Client: Here are the sequences. The target is an anti-sigma factor antagonist from Streptomyces: MPERLLITRTTTDDGVCLVTVAGEIDLDGSVRFREVLLSCLRTGQGAVADLAGVTFMDSSGINALITAHQAAEAGGVWLRLAAPQQAVRRVLELVGVDALIPSYPSVAEALAA

The starting binder is a nanobody: EVQLVESGGGLVQPGGSLRLSCAASGRTSSIYAMGWFRQAPGQEREFVALIGWDSGSTDYSDSAKGRFTISRDNAKNTVYLQMNSLKPEDTGVYFCAAESEDSTDGAYWGQGTQVTVSS

Predicted complex (target, then binder):
Amino acid sequence: MPERLLITRTTTDDGVCLVTVAGEIDLDGSVRFREVLLSCLRTGQGAVADLAGVTFMDSSGINALITAHQAAEAGGVWLRLAAPQQAVRRVLELVGVDALIPSYPSVAEALAA
Amino acid sequence: EVQLVESGGGLVQPGGSLRLSCAASGRTSSIYAMGWFRQAPGQEREFVALIGWDSGSTDYSDSAKGRFTISRDNAKNTVYLQMNSLKPEDTGVYFCAAESEDSTDGAYWGQGTQVTVSS
């Protein structure tokens, strides 16, 4: 089980599924992260992953995002990232995920895009 | 199932302090993390603080660092949020959240407690 991870899920007034994550996304946490993201993509017109509370993400978290992106493409819905902290943003840029999944400085900007 | 009940909200002047409590009940033996989120009028719910249930390790949002402290009492299945140096920007409904091994679609959460910081 994840040692320190909280994932909440809400639906905006426009029907967008907002997944808010806090803590560390490592191997155990990535399973939970992927599960919630995939569930969110099945029930909404689009999804935003709010990463403002994520203090650490390794390759397993990256793989969860890629899996979610592939599911979004297959389902004809969009997935956007919001507010990654500097360390996480750099990892996303290094592996090219920011070119694959649009990232925005805030949840409000991700929702408005 | 886990039920969460928040308390301790209220009206306070800028610079003041409040202490929020969240008591967990139900199937609490598999809780592994708890935390606080908040939602201001017209905004989306945002992260405030979390604590690992077994480790006691904590994380804070940038807006909470240095002013807010999360703590726990595992014997009472309760977490606390001590909020100091409160600002009008801290106004909102504060929700307690708990992750458990039996969560299926995100954390459990309570109904929230209102915090209003106004002169």
């Amino acid at each position: 089980m994840p040692e320190r991870l909280l994932i909440t899920r809400t639906t905006t007034d426009d029907g967008v599924c907002l997944v808010t994550v806090a803590g560390e996304i490592d191997l155990d946490g990535s399973v939970r992260f992927r599960e919630v993201l995939l569930s969110c993509l099945r029930t909404g017109q689009g999804a935003v992953a709010d990463l403002a509370g994520v203090t650490f993400m390794d390759s397993s978290g990256i793989n969860a995002l890629i899996t979610a992106h592939q599911a979004a493409e297959a389902g004809g819905v969009w997935l956007r990232l919001a507010a990654p902290q500097q360390a996480v943003r750099r990892v996303l840029e290094l592996v090219g995920v920011d070119a694959l999944i649009p990232s925005y400085p805030s949840v409000a900007e991700a929702l408005a895009a | 199932e886990v039920q969460l009940v928040e308390s301790g909200g209220g009206l306070v002047q800028p610079g003041g302090s409040l202490r929020l409590s969240c008591a967990a009940s139900g199937r609490t033996s598999s809780i592994y993390a708890m935390g606080w989120f908040r939602q201001a009028p017209g905004q989306e719910r945002e992260f405030v603080a979390l604590i690992g249930w077994d480790s006691g390790s904590t994380d804070y949002s940038d807006s909470a660092k240095g002013r807010f402290t999360i703590s726990r009492d595992n014997a009472k299945n309760t977490v606390y949020l001590q909020m100091n140096s409160l600002k009008p920007e801290d106004t909102g409904v504060y929700f307690c959240a708990a992750e458990s091994e039996d969560s299926t679609d995100g954390a459990y959460w309570g109904q929230g407690t209102q915090v209003t910081v106004s002169s």

Where do they meet?

Consultant: Mainly along the target's N-terminal loop and the strand that follows, with neighboring strands and a helix bearing Arg32 and Ser39. The binder's framework residues Phe37 and Phe47 lie against target Leu6, Thr8, Thr20 and Ala22. CDR2 faces target Glu3 and Arg4, while CDR3 reaches Ile7, Arg9 and the helix. Numbering is sequential along each chain, not an antibody scheme.

All structures and binding outcomes here come from computation, and none from measurement. Each design is compared with the baseline, the best one so far.

Client: What happens with the binder's serine 103 to tyrosine?

Consultant: The modelled interaction gets much weaker. In CDR3, Ser103 makes a backbone hydrogen bond to target Arg32, but with tyrosine the binder cannot be placed reliably. The large ring may disturb how the loop sits against the helix.

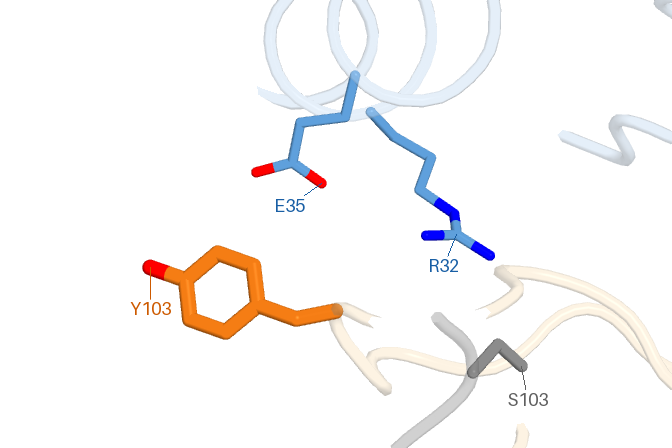
Serine 103 to tyrosine, overlaid on the earlier pose near target Arg32 and Glu35, with the old side chain gray, the new one orange and target residues blue. Only one of the repeated predictions is pictured each time, with dashes for its possible hydrogen bonds; a bond that most other predictions lack is treated as absent in the text.

Client: And glycine 52 to glutamate, in CDR2?

Consultant: That is computed to be highly unfavorable. Gly52 only grazes target Glu3, and the new design has no dependable pose. Glutamate could be short of room or repelled by Glu3.

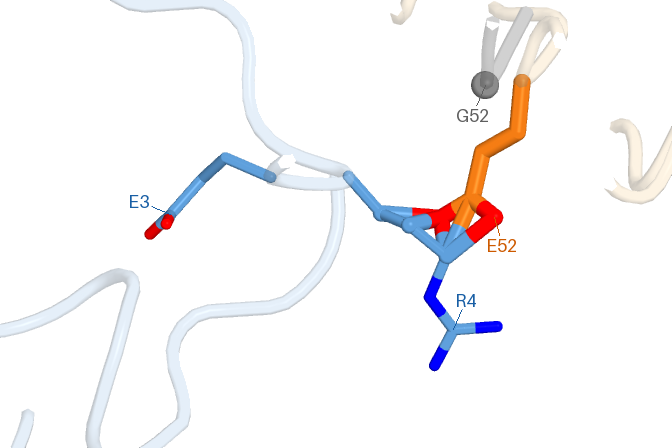
Glycine 52 to glutamate, with target Glu3 and Arg4.

Client: How about threonine 104 to glutamate, in CDR3?

Consultant: The modelled interaction weakens sharply. Thr104 hydrogen bonds to target Arg32 through the backbone, and with glutamate the binder's position becomes uncertain. An acid near arginine sounds attractive, but the loop's shape may matter more here.

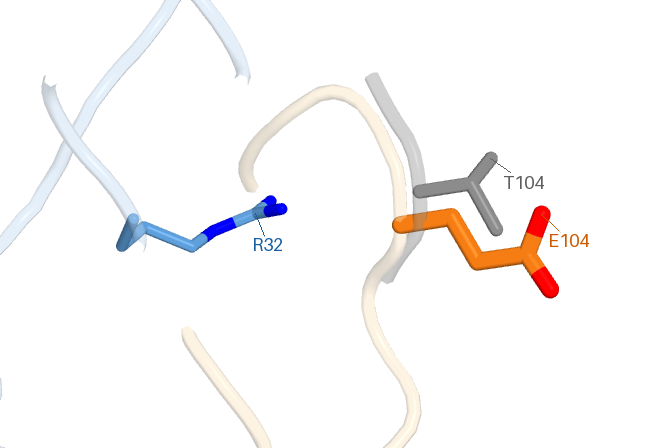
Threonine 104 to glutamate, with target Arg32.

Client: What does glutamate 99 to aspartate do?

Consultant: It makes the modelled interaction stronger, and this becomes the baseline. Asp99, in CDR3, keeps the hydrogen bond to the target's Ile7 backbone and the salt bridge with Arg32, though it gives up packing against Leu6. Binder Tyr32 also gains a hydrogen bond to target Arg32. The shorter side chain probably fits better between strand and helix.

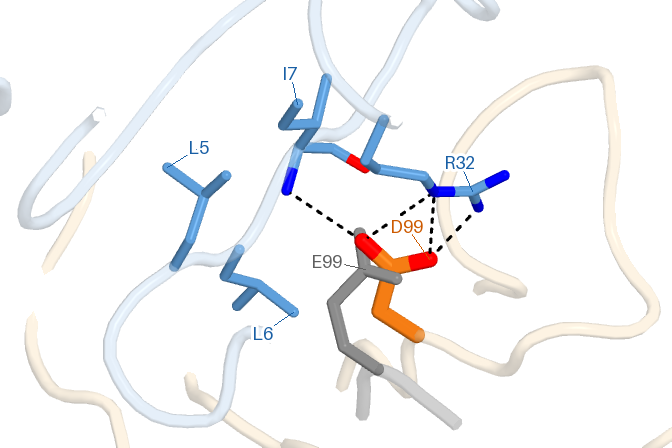
Glutamate 99 to aspartate, with target Leu5, Leu6, Ile7 and Arg32.

Client: Suppose we combine glycine 35 to alanine with aspartate 99 to phenylalanine.

Consultant: The pair is computed to be very unfavorable, leaving no trustworthy pose. Gly35, in CDR1, sits just within reach of target Leu6, so a methyl group might crowd it. Phenylalanine cannot reproduce Asp99's polar bonds to Ile7 and Arg32. Either replacement, or both, could be responsible.

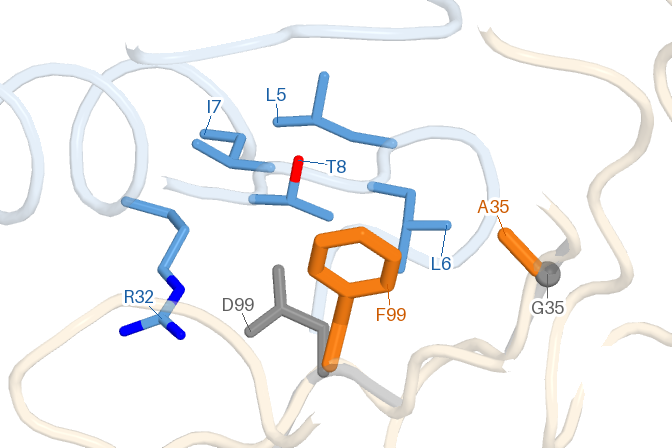
Glycine 35 to alanine and aspartate 99 to phenylalanine, overlaid on the earlier pose near target Leu6, Ile7 and Arg32.

Client: What about glycine 56 to valine?

Consultant: The modelled interaction is far weaker. Gly56 has only marginal contact with target Glu3, yet with valine no convincing complex emerges. The contacts don't explain this, though CDR2 may need a backbone turn that glycine adopts easily.

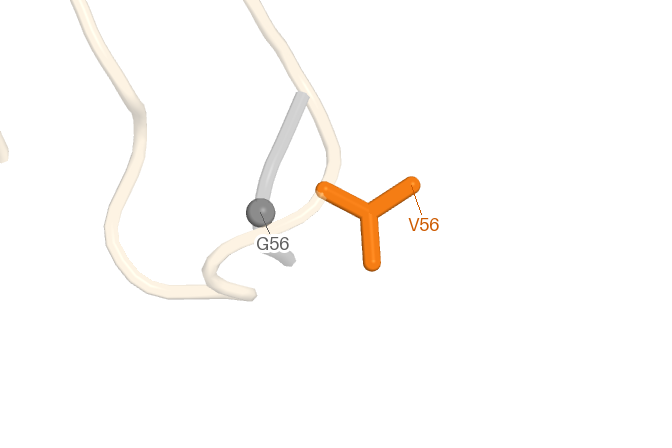
Glycine 56 to valine, overlaid on the earlier pose, with no target residue near enough to draw.

Client: Does tryptophan 53 to leucine change anything?

Consultant: The modelled interaction is about the same, so the baseline stays. Both residues merely brush target Glu3 from CDR2. Elsewhere, binder Asp59 gains a hydrogen bond to target Thr55 but approaches the like-charged Glu24. Binder Phe37 loses packing on Thr8 and Thr20, and Gly106 its bond to Arg32. The indole ring seems to contribute little.

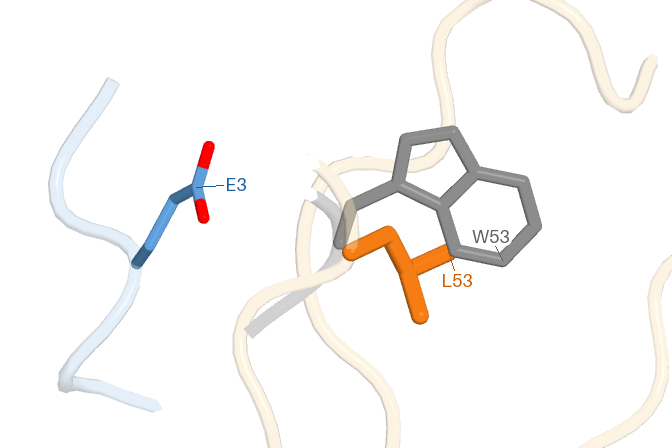
Tryptophan 53 to leucine, with target Glu3.

Client: And serine 57 to lysine, also in CDR2?

Consultant: It is computed to be roughly neutral, and we keep serine. Ser57 hardly reaches target Arg4 in this baseline. Lysine packs against it but brings two positive charges together, effects that may cancel. Binder Asp99 also loses its hydrogen bond to Ile7.

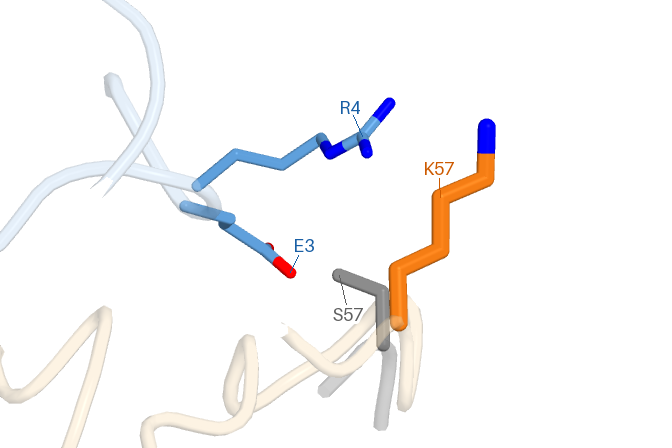
Serine 57 to lysine, with target Glu3 and Arg4.

Client: What comes of tryptophan 53 to asparagine?

Consultant: The modelled interaction is essentially unchanged, as is the baseline. Asparagine skims target Glu3 just as tryptophan does. With aromatic, aliphatic and polar residues faring alike, this side chain appears peripheral.

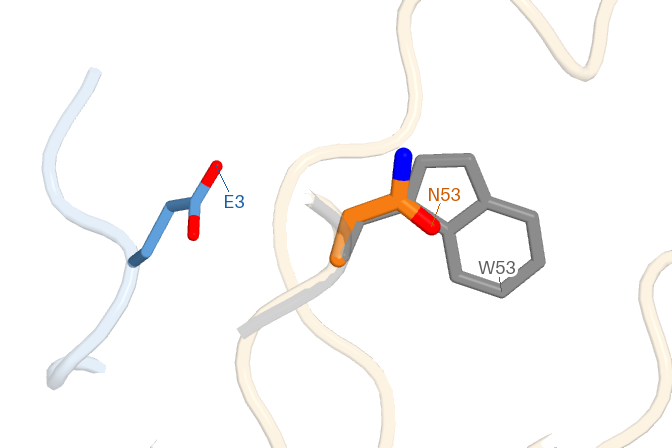
Tryptophan 53 to asparagine, with target Glu3.

Client: How does threonine 58 to aspartate fare?

Consultant: It is computed to be favorable, and we carry it forward. This CDR2 position has only slight contact with target Arg4, before and after, while binder Glu44 gains packing on target Leu111. Longer-range attraction to Arg4 is possible, but the contacts offer no clear explanation.

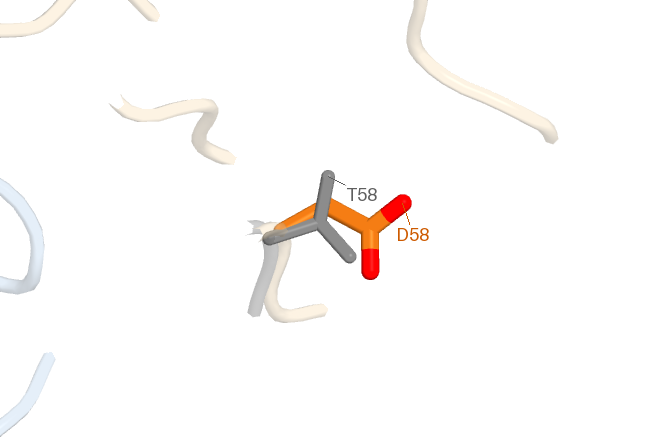
Threonine 58 to aspartate, with no target residue near enough to draw.

Client: Now serine 57 to tyrosine?

Consultant: The modelled interaction gets stronger, so Tyr57 joins the baseline. Serine's hydrogen bond to target Arg4, present in the preceding baseline, gives way to packing. An aromatic ring offers arginine a broad surface without charge repulsion, which may explain the gain. Binder Glu44 picks up target Thr12 and Asp99 regains Leu6, while Ala33, Leu50 and Asp105 each lose some packing.

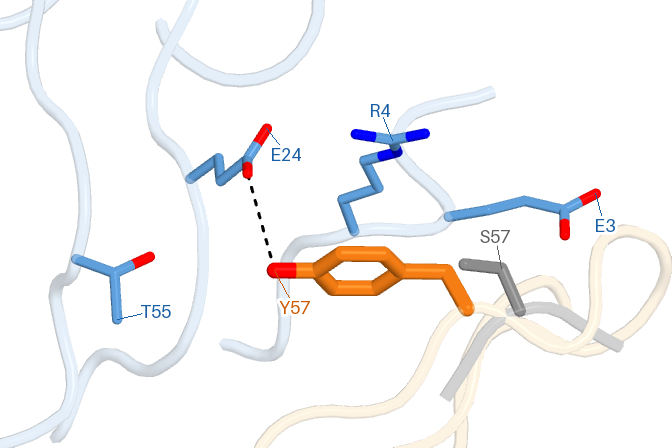
Serine 57 to tyrosine, with target Glu3, Arg4, Glu24 and Thr55.

Client: What does serine 103 to tyrosine do on this baseline?

Consultant: The modelled interaction again gets much weaker. This time there is a pose, in which tyrosine retains the backbone hydrogen bond to target Arg32 but loses the one from serine's side chain. Binder Asp99 stops packing on Arg32, and framework contacts with target Thr10 and Thr12 disappear. The ring may be shifting the binder.

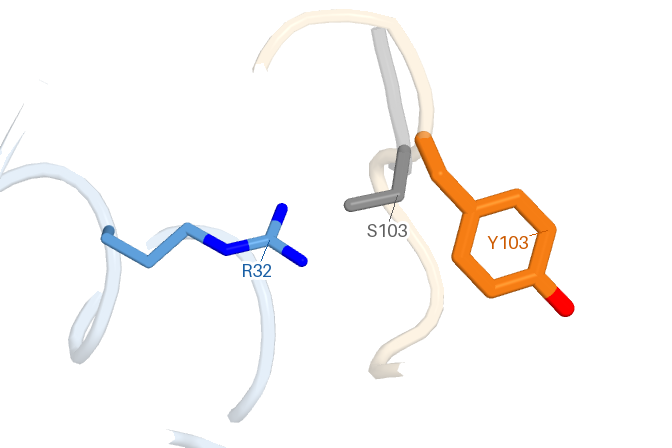
Serine 103 to tyrosine, with target Arg32.

Client: What about aspartate 99 to asparagine together with glycine 106 to aspartate?

Consultant: Together they are computed to be favorable, and both enter the baseline. Asn99 gives up the salt bridge with target Arg32 but still packs on Leu6 and Arg32 and hydrogen bonds to the Ile7 backbone. Asp106 keeps glycine's backbone bond to Arg32, packs on target Arg9 and takes over the Arg9 salt bridge from binder Asp105.

Asp105 now makes a backbone bond to Arg9 and packs on target Ser39. Binder Ser100 gains a backbone bond to Arg32, while Ser103 loses its side-chain one. The rearranged CDR3 may suit both arginines better, but neither replacement can be credited alone.

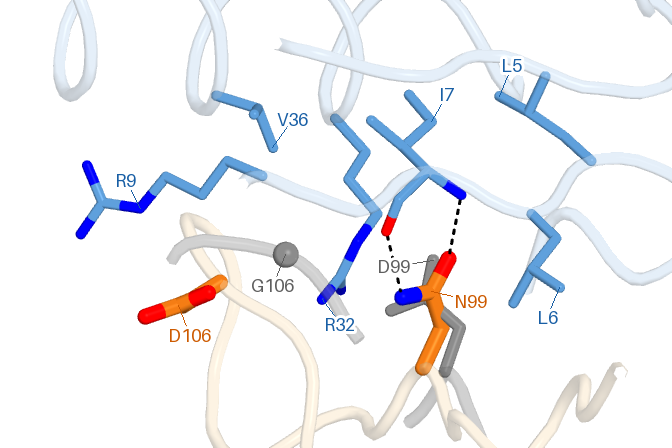
Aspartate 99 to asparagine and glycine 106 to aspartate, with target Leu6, Ile7, Arg9 and Arg32.

Client: And asparagine 99 to tryptophan?

Consultant: The modelled interaction becomes far weaker. Asn99 fits against target Leu6, Ile7 and Arg32, whereas the tryptophan design has no reliable placement. This agrees with the phenylalanine design and suggests a space too tight and polar for a ring.

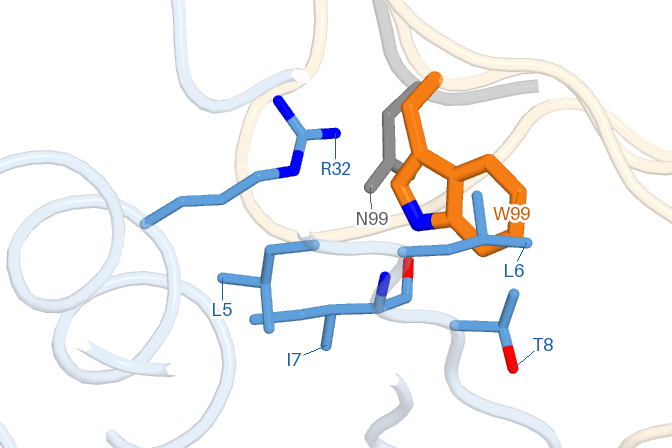
Asparagine 99 to tryptophan, overlaid on the earlier pose near target Leu6, Ile7 and Arg32.

Client: How about serine 103 to aspartate?

Consultant: That is computed to be unfavorable. The backbone hydrogen bond to target Arg32 goes, and aspartate scarcely contacts the arginine, so no salt bridge compensates. Binder Tyr57 gains a hydrogen bond to target Glu24, but the framework loses packing on Thr12, Leu18 and Thr20. Even a modestly larger, charged residue seems to unsettle the loop.

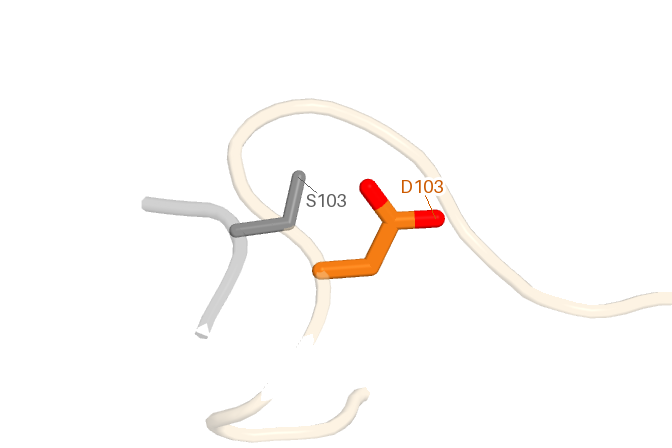
Serine 103 to aspartate, with no target residue near enough to draw.

Client: What follows from tyrosine 57 to lysine?

Consultant: A much weaker modelled interaction. Lysine still packs on target Arg4, but binder Asn99 and Ser100 lose their contacts with Arg32, although Thr104 gains one. Since lysine is earlier on a par with serine, the drop probably reflects losing the ring more than adding a charge.

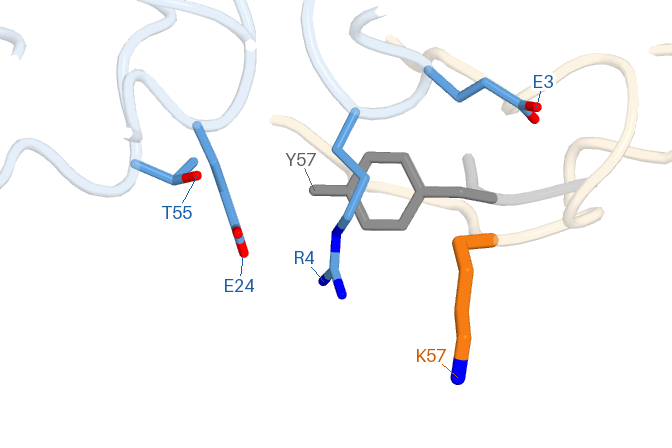
Tyrosine 57 to lysine, with target Glu3, Arg4, Glu24 and Thr55.

Client: And serine 103 to tryptophan?

Consultant: It is computed to be strongly unfavorable. Tryptophan packs on target Arg32 but forfeits the backbone hydrogen bond. Binder Asn99 and Ser100 also lose their hold on Arg32, and Asp105 its packing on Ser39. A ring beside arginine apparently does not help when it disrupts the surrounding loop.

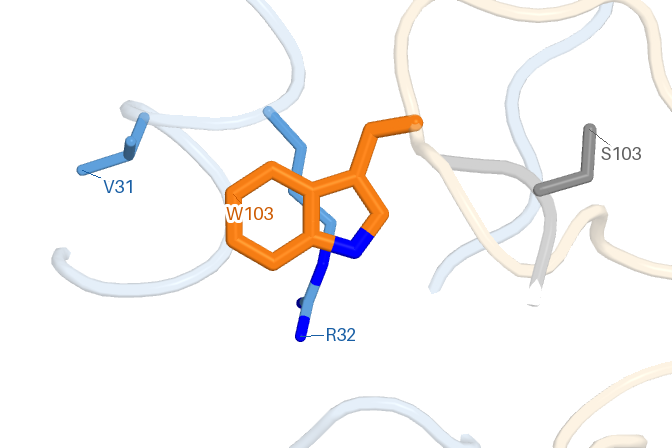
Serine 103 to tryptophan, with the old binder overlaid on the new pose near target Val31 and Arg32.

Client: What does aspartate 105 to asparagine do?

Consultant: The modelled interaction gets weaker, so aspartate stays. Asparagine preserves the hydrogen bond and packing with target Ser39, but the backbone bond to Arg9 goes. Binder Asn99, Ser100 and Asp106 lose contacts with Arg32, while Thr104 gains one. The negative charge may help position CDR3 among the target's arginines, even without a salt bridge of its own.

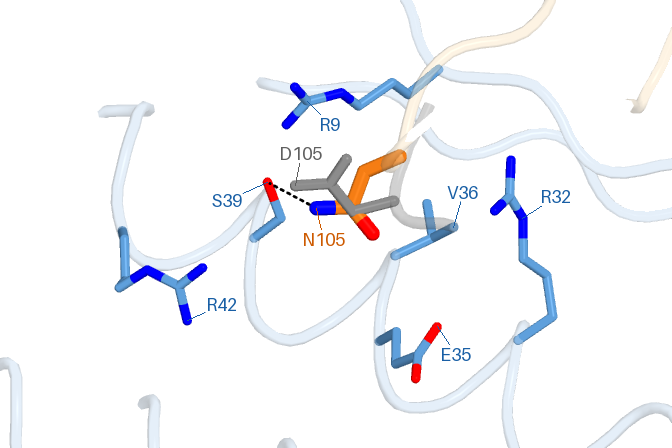
Aspartate 105 to asparagine, with target Arg9, Arg32, Ser39 and Arg42.

Client: Which design comes out best overall?

Consultant: The one carrying serine 57 to tyrosine, threonine 58 to aspartate, glutamate 99 to asparagine (by way of aspartate) and glycine 106 to aspartate. Its modelled interaction is much stronger than the starting binder's, and its interface is predicted with confidence.

Its sequence is: EVQLVESGGGLVQPGGSLRLSCAASGRTSSIYAMGWFRQAPGQEREFVALIGWDSGYDDYSDSAKGRFTISRDNAKNTVYLQMNSLKPEDTGVYFCAANSEDSTDDAYWGQGTQVTVSS

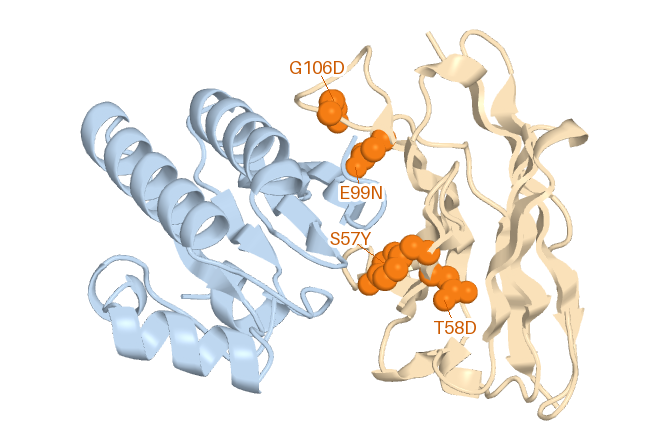
The whole final complex, with the target pale blue, the binder pale orange and side chains that differ from the start as orange spheres.

Client: So what does this target want from a binder?

Consultant: The predictions favor a CDR3 that fits closely between strand and helix, offering backbone hydrogen bonds to target Arg32. That means a short polar side chain at binder position 99 to bond with Ile7, serine at 103, threonine rather than glutamate at 104, and aspartate at 105 beside Ser39. Asp106, pairing with Arg9, is favored in combination with Asn99.

In CDR2 they favor tyrosine at 57 against target Arg4 and, for less obvious reasons, aspartate at 58, while position 53 is tolerant. Binder Tyr32 covers the target's N-terminus and Arg32. Phe37, Phe47, Leu50 and Trp109 provide hydrophobic packing on the target's strands, though none of these is varied here.

The predictions argue against bulky rings at 99 or 103, lysine in place of Tyr57, glutamate or valine in place of Gly52 or Gly56 respectively, and adding an acid simply because Arg32 is nearby.